# Fitting a minibinder to a homing endonuclease

The binder covers a stretch of β-strands and adjoining loops on a LAGLIDADG domain-containing homing endonuclease protein from candidate-phyla bacteria. This surface mixes tyrosine rings and aliphatic side chains with polar and charged groups.

Target sequence: MNNNSKLCGDYVAGFVDGEGCFYLTYRSEMRHERAGSPTYFRWTPYFAINIRADDREILEKIKNLLNCGHIYLLKEGSMAHYIIQNMDDLFKKILPFFNKYPLRAKKRYDFELWSQALKIMYKHKKDKTRCTPAENQKLFAIRENMRAYKSKMTRGYKNSPNH

Starting binder, a helical design of 86 residues: MSLKELAREVIERMAEGPVSDEELEELARRLVEGIREVLAEVGDSEYDREAYMNKLAGDILNFGEEYGVSLESVIDLLSEVRRIFN

Predicted starting complex, target first:
Amino acid sequence: MNNNSKLCGDYVAGFVDGEGCFYLTYRSEMRHERAGSPTYFRWTPYFAINIRADDREILEKIKNLLNCGHIYLLKEGSMAHYIIQNMDDLFKKILPFFNKYPLRAKKRYDFELWSQALKIMYKHKKDKTRCTPAENQKLFAIRENMRAYKSKMTRGYKNSPNH
Amino acid sequence: MSLKELAREVIERMAEGPVSDEELEELARRLVEGIREVLAEVGDSEYDREAYMNKLAGDILNFGEEYGVSLESVIDLLSEVRRIFN
């Protein structure tokens, strides 16, 4: 066993409480031929940790433990991004991990909401179907309740809706 | 055109304004074709596929920051590239 290269799960949960972000993005799609012209949505969840590049070694250890995702170095190594966008990895690896090693600070709230959204989207990924109008309404409500997207949480910033 | 120059061109287009789902898929397909052209020259091993995909992803992220494309938009592009490539 390589104890020097492994982190415990509770350490990772604590790190993600501080440095992790759960994202729920969407793009709209219009269908012109349908009565009532409903808007279809393509939802894209992802998870990221964005830190200074000189701290990137911790991201490598986290990636080893989670066994998914990719690490990118930005612009002369100033920032490092650890990004997980594969929906199978999010559903099969990230959800069980943080259910086993719960977040304990404010990002637990966002994880719980994001988890509900991911389950809806993963079902439709498997079935190759789009979310129903009711499901889209629920996804928008979930996003509106996430701390990352509430306007009152971003002192000095506008909300960053994803189109 | 090199794969890196193609990535810059794609990100520059995204910086000019919003792109539709259809255009985003088209931009992603251009990048996938660029990767496939490189792999045709150097060999299409699983190692080389991963190496060039990761290099492309890094270039896309760097250009996104340089040209002021939001991280969410850059991730949408990268998600389409990985979906089409696999």

Nothing here is measured: every structure and outcome is a computed prediction. All mutations are in the binder. Each mutant is compared with the parent sequence, the best design so far, which changes only where stated.

## Helices 3 and 4

What consequence do glutamate in place of Asn62 and phenylalanine in place of Ile75 have for binding? Predicted binding becomes much stronger. The starting design has no reliable placement on the target. Now Glu62 rests against target Leu74 and Lys75. Phe75 nestles among target Tyr23, Tyr46, Ala48 and Ile83, and its backbone hydrogen-bonds to target Tyr46 and Gln85. Covering this largely nonpolar patch plausibly helps, though either mutation could be responsible. Both enter the parent sequence.

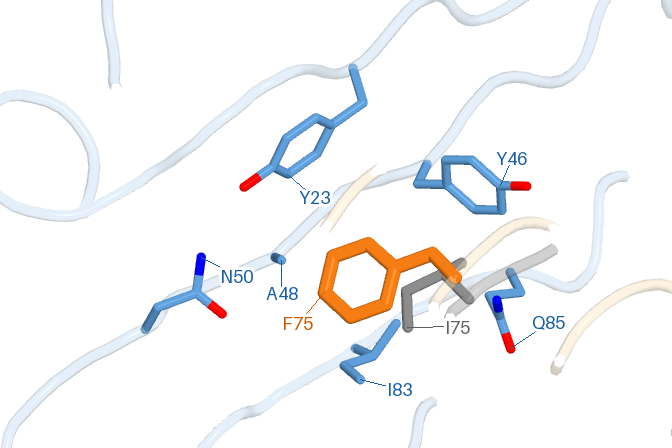
Phenylalanine (orange) in place of Ile75 (gray), with target residues including Tyr23, Tyr46 and Ile83 in blue. In every panel, a dashed line is a polar contact in that particular model; the discussion ignores those that don't recur across predictions.

Are asparagine in place of Glu72 and tyrosine in place of Phe75 affinity-enhancing, affinity-reducing or neutral? Strongly affinity-reducing in the model, which finds no dependable pose. Glu72 lies against target Tyr23, Thr25 and Tyr149 and forms a salt bridge with target Arg143. Asparagine removes that charge, while tyrosine brings a hydroxyl into the nonpolar patch; either may hurt.

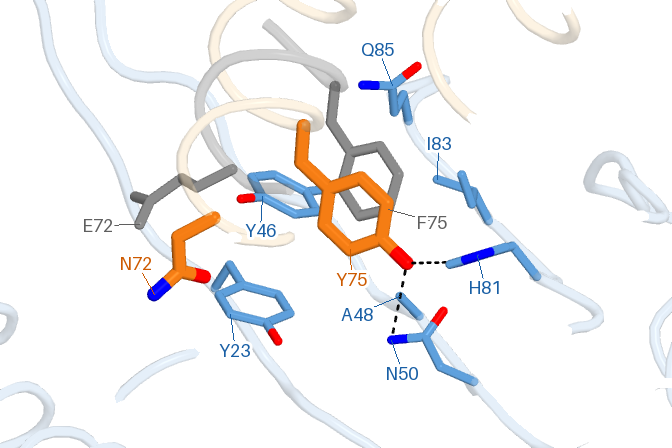
Tyrosine in place of Phe75 and asparagine in place of Glu72, with target Tyr23, Tyr46 and Ile83.

What's the verdict on aspartate in place of Glu62 and leucine in place of Phe75? Favorable: stronger predicted binding. Asp62 gives up target Leu74 here but hydrogen-bonds to the backbone of target Lys75, perhaps suiting its shorter reach. Leu75 no longer touches target Ala48 but still covers target Tyr23, Tyr46 and Ile83. The credit cannot be divided, and both mutations are kept.

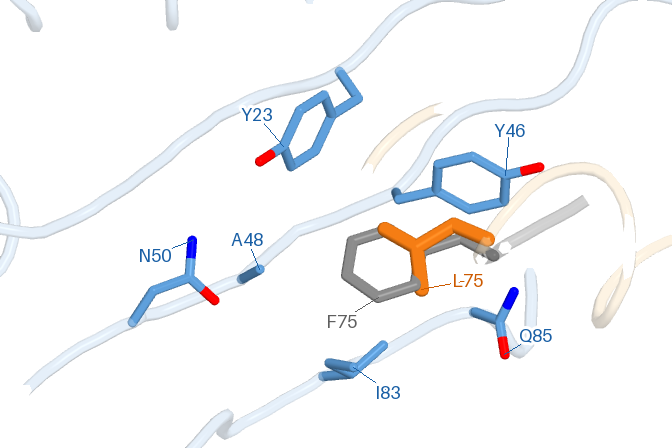
Leucine in place of Phe75, with target Tyr23, Tyr46, Ala48 and Ile83.

## Helix 2, its preceding loop and helix 4

Would the binder bind better or worse with isoleucine in place of Glu25? Worse, by prediction. Glu25 only grazes target Arg27, and isoleucine finds no lasting partner. Binder Asp21 also loses a hydrogen bond to target Ser28. Removing a negative charge near an arginine may explain the loss.

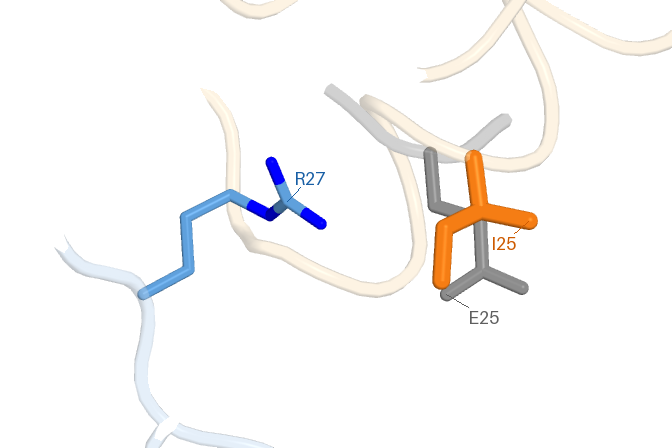
Isoleucine in place of Glu25, with target Arg27.

Is binding impaired by tryptophan in place of Leu24 and asparagine in place of Leu78? Yes, severely in the model, with no convincing complex left. Leu24 leans on target Arg27, and Leu78 on target Gln85. Tryptophan may be too bulky, or polar asparagine may unsettle helix 4.

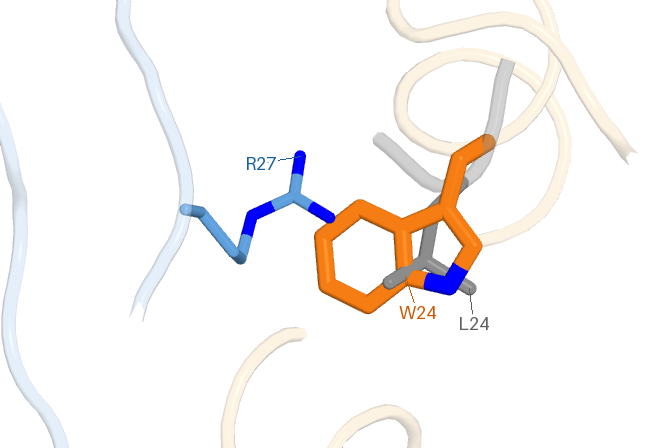
Tryptophan in place of Leu24, overlaid on the parent's pose beside target Arg27.

Do arginine in place of Pro18 and alanine in place of Arg83 make the association less stable? Yes, the computed association is far less stable and its geometry uncertain. Pro18 has no regular target partner, and Arg83 sits against the like-charged target Arg42. These contacts do not readily explain so large a loss.

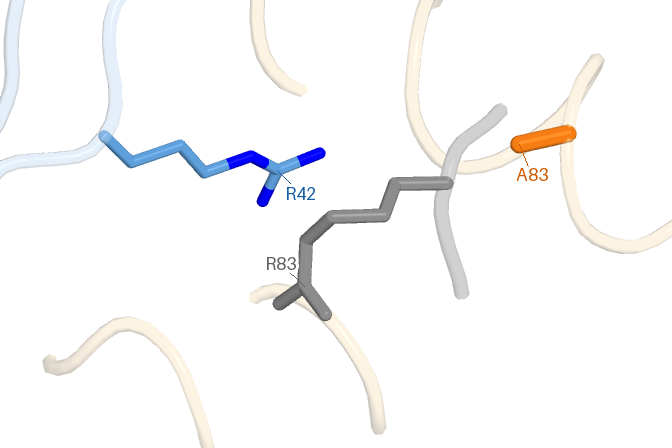
Alanine in place of Arg83, with target Arg42.

What does leucine in place of Asp21 do to binding? It makes predicted binding much stronger. Asp21 forms a salt bridge with target Arg27 and hydrogen bonds with target Ser28. Leucine instead fits against target Arg27, Tyr40 and Arg42, and pairs backbone to backbone with target Ser28. Binder Glu25 also gains a salt bridge to target Arg42. Arginine has a hydrocarbon stem as well as a charged tip, so nonpolar packing here plausibly outweighs the lost ion pair. Leu21 joins the parent sequence.

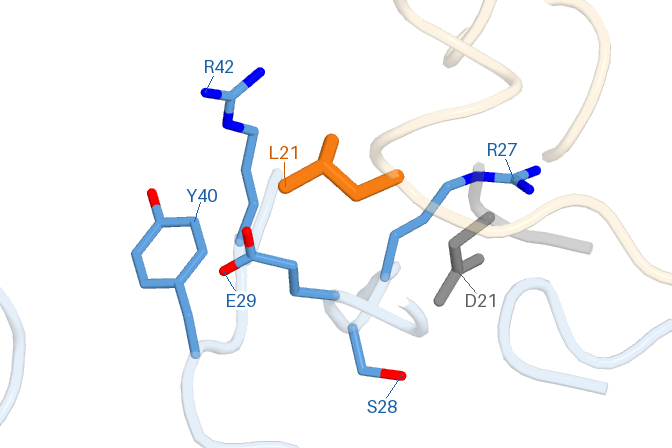
Leucine in place of Asp21, with target Arg27, Ser28, Tyr40 and Arg42.

## The ends of helix 4 and the flanking contacts

How should valine in place of Glu72 with tryptophan in place of Arg83 be classed? As sharply reducing predicted affinity, with no trustworthy pose. Valine cannot reproduce the hydrogen bond from Glu72 to target Tyr149. Tryptophan removes a positive charge near target Arg42 but adds bulk, so either mutation could be to blame.

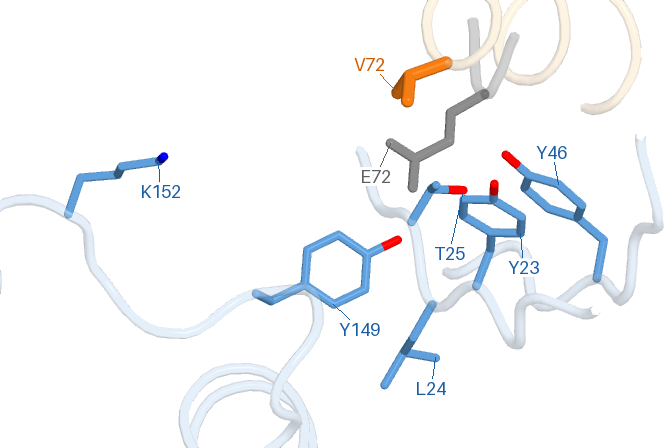
Valine in place of Glu72, with target Tyr23, Thr25 and Tyr149.

What's the verdict on tyrosine in place of Asp62 and leucine in place of Glu65? Unfavorable: weaker modelled binding. Both acids touch target Leu74 in the parent. Tyr62 keeps that contact but loses the packing and hydrogen bond with target Lys75, while Leu65 makes no consistent contact. This target loop may prefer acidic partners.

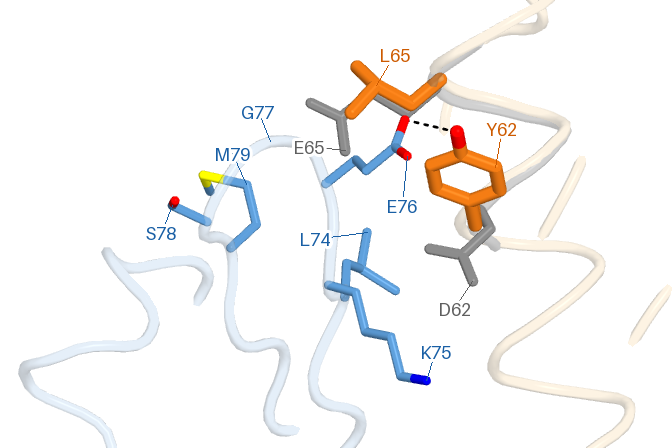
Tyrosine in place of Asp62 and leucine in place of Glu65, with target Leu74 and Lys75.

Is binding better or worse with threonine in place of Pro18 and isoleucine in place of Glu72? It is expected to be worse. Thr18 merely brushes target Ser160. Ile72 still meets target Tyr23 and Thr25 but loses target Tyr149, suggesting that glutamate's length and polar tip are useful.

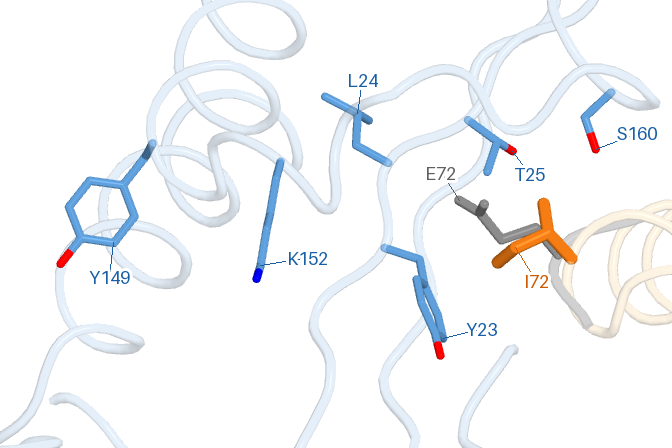
Isoleucine in place of Glu72, with target Tyr23, Thr25 and Tyr149.

Do glycine in place of Leu21 and glutamine in place of Glu80 impair binding? Yes, predicted binding falls steeply and the docking becomes unreliable. Glycine has no side chain to lay against target Arg27, Tyr40 and Arg42, and neutral glutamine cannot keep Glu80's salt bridge to target Arg42. Both losses may count.

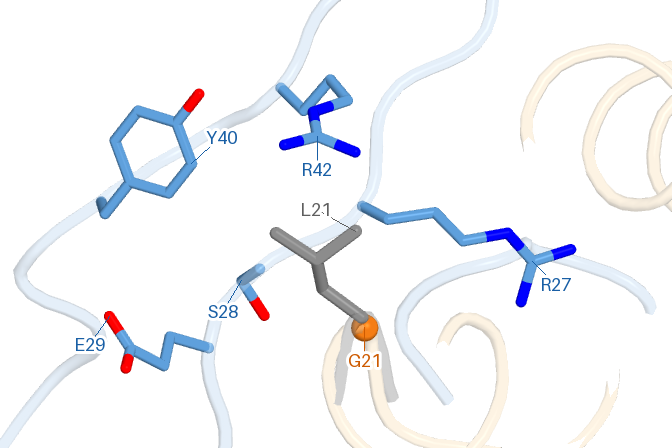
Glycine in place of Leu21, overlaid on the parent's pose with target Arg27, Tyr40 and Arg42.

## Across the target's strands

Does proline in place of Arg82 destabilize the association? Yes, greatly, by prediction, leaving no settled pose. The hydrogen bond from Arg82 to target Tyr72 cannot survive the mutation, and proline, lacking a backbone NH, probably distorts helix 4 too.

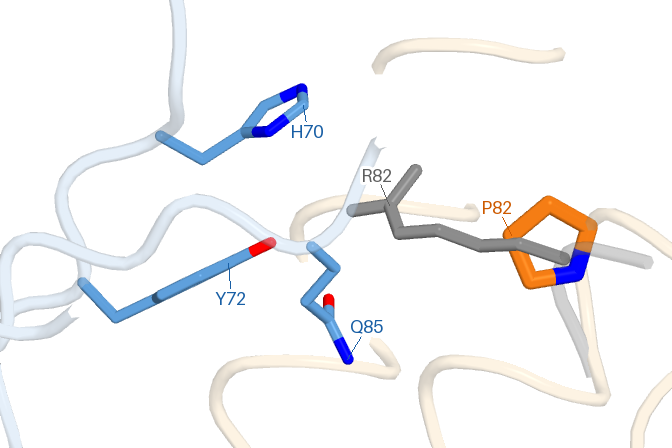
Proline in place of Arg82, overlaid on the parent's pose with target His70, Tyr72 and Gln85.

What follows from leucine in place of Asn54? Computed binding becomes much weaker. Asn54, on helix 3, only skims target His70 and Tyr72. Leu54 contacts target Tyr46, His81 and Ile83, but with the binder sitting differently. The added nonpolar group may compete for the patch that binder Leu75 covers in the parent.

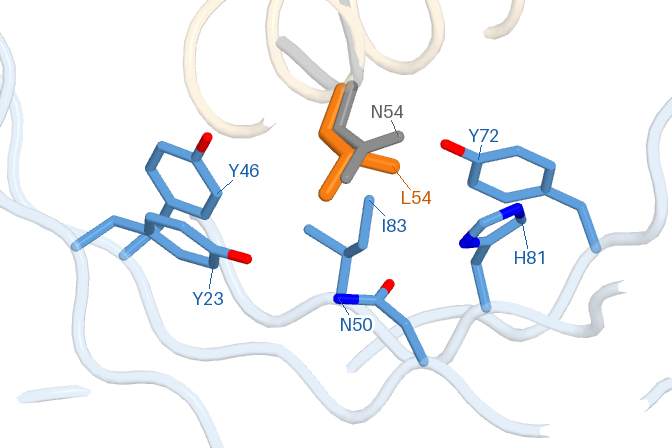
Leucine in place of Asn54, with the parent overlaid on the mutant's pose near target Tyr46, His81 and Ile83.

Does glutamate in place of Asp76 enhance, reduce or preserve affinity? It greatly reduces predicted affinity, and no clear binding mode remains. From helix 4, Asp76 hydrogen-bonds to target Thr25 and Tyr46 and forms a salt bridge with target Arg27. The charge is unchanged, so one extra methylene probably misaligns this network.

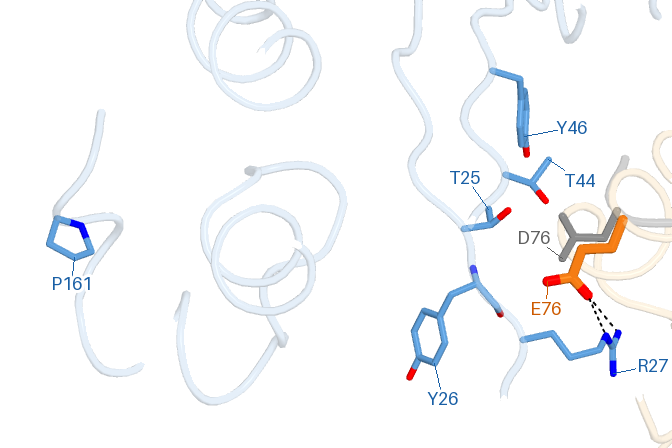
Glutamate in place of Asp76, with target Thr25, Arg27 and Tyr46.

What's the verdict on glutamate in place of Leu24? Indifferent: no real change is predicted. Glutamate keeps leucine's contact with target Arg27 and adds a salt bridge, as does binder Glu80. However, binder Val19 and Ser73 lose their hydrogen bonds to that arginine, which may cancel the gain. The parent sequence keeps Leu24.

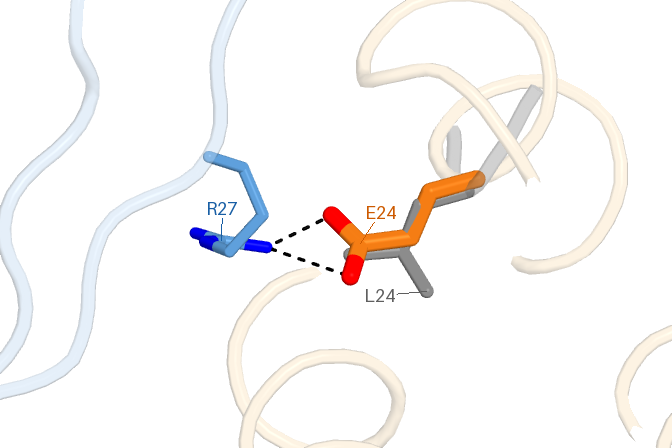
Glutamate in place of Leu24, with target Arg27.

Would the binder do better or worse with tyrosine in place of Gly68 and tryptophan in place of Glu80? Far worse in the model, which cannot place it reliably. Tryptophan forfeits the salt bridge to target Arg42. Gly68 has no stable target contact, but its loop may need glycine's flexibility.

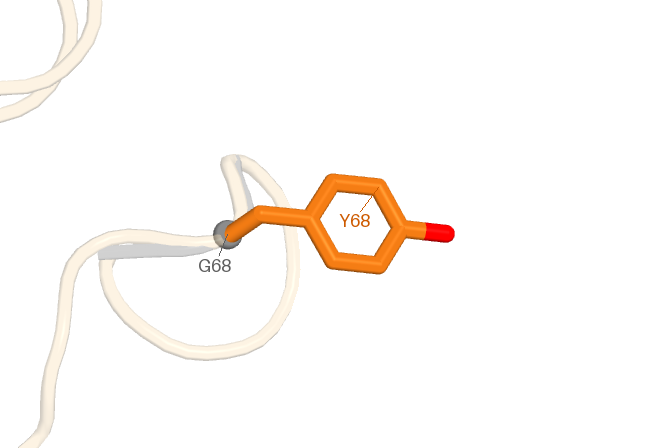
Tyrosine in place of Gly68, overlaid on the parent's pose.

Is binding impaired by methionine in place of Glu72 and lysine in place of Leu75? Yes, heavily, according to the prediction, and no credible pose emerges. Methionine is a poor hydrogen-bond partner for target Tyr149, and lysine would bury a charge among target Tyr23, Tyr46 and Ile83. Either could be costly.

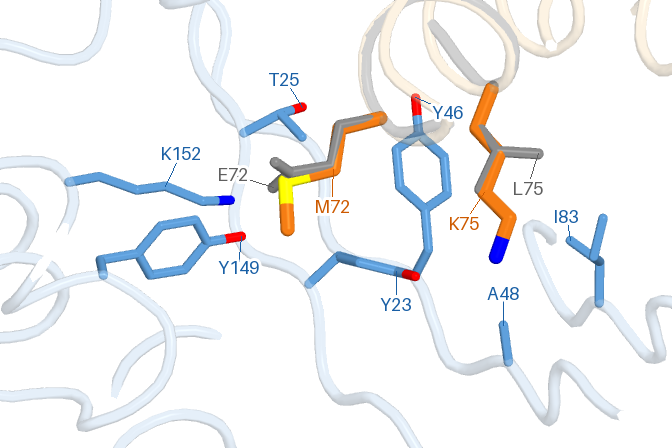
Methionine in place of Glu72 and lysine in place of Leu75, overlaid on the parent's pose with target Tyr23, Tyr46 and Tyr149.

## The whole interface

The best design has leucine in place of Asp21, aspartate in place of Asn62 and leucine in place of Ile75. It is predicted to bind far better than the starting design, with a confidently modelled interface.

Final sequence: MSLKELAREVIERMAEGPVSLEELEELARRLVEGIREVLAEVGDSEYDREAYMNKLAGDILDFGEEYGVSLESVLDLLSEVRRIFN

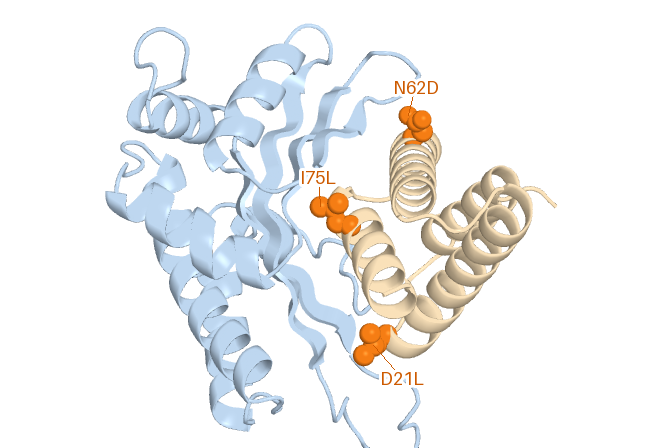
The final complex, with the target pale blue, the binder pale orange and the side chains that differ from the start as orange spheres.

The predictions favor two nonpolar anchors on the binder. Leu21 lies against target Arg27, Tyr40 and Arg42, and is the only gain traced to a single mutation. Leu75 lies against target Tyr23, Tyr46 and Ile83.

Around these, they favor acids of suitable length: Asp76 for target Thr25, Arg27 and Tyr46; Glu72 for target Tyr149; Asp62 for the backbone of target Lys75; and Glu25 and Glu80 for target Arg42. The evidence at binder positions 62, 72, 75 and 80 comes from paired mutations and is less certain.

They disfavor lengthening binder Asp76, putting proline at position 82, and placing isoleucine at 25 or leucine at 54. Polar groups at position 75 and loss of the side chain at 21 are probably best avoided too.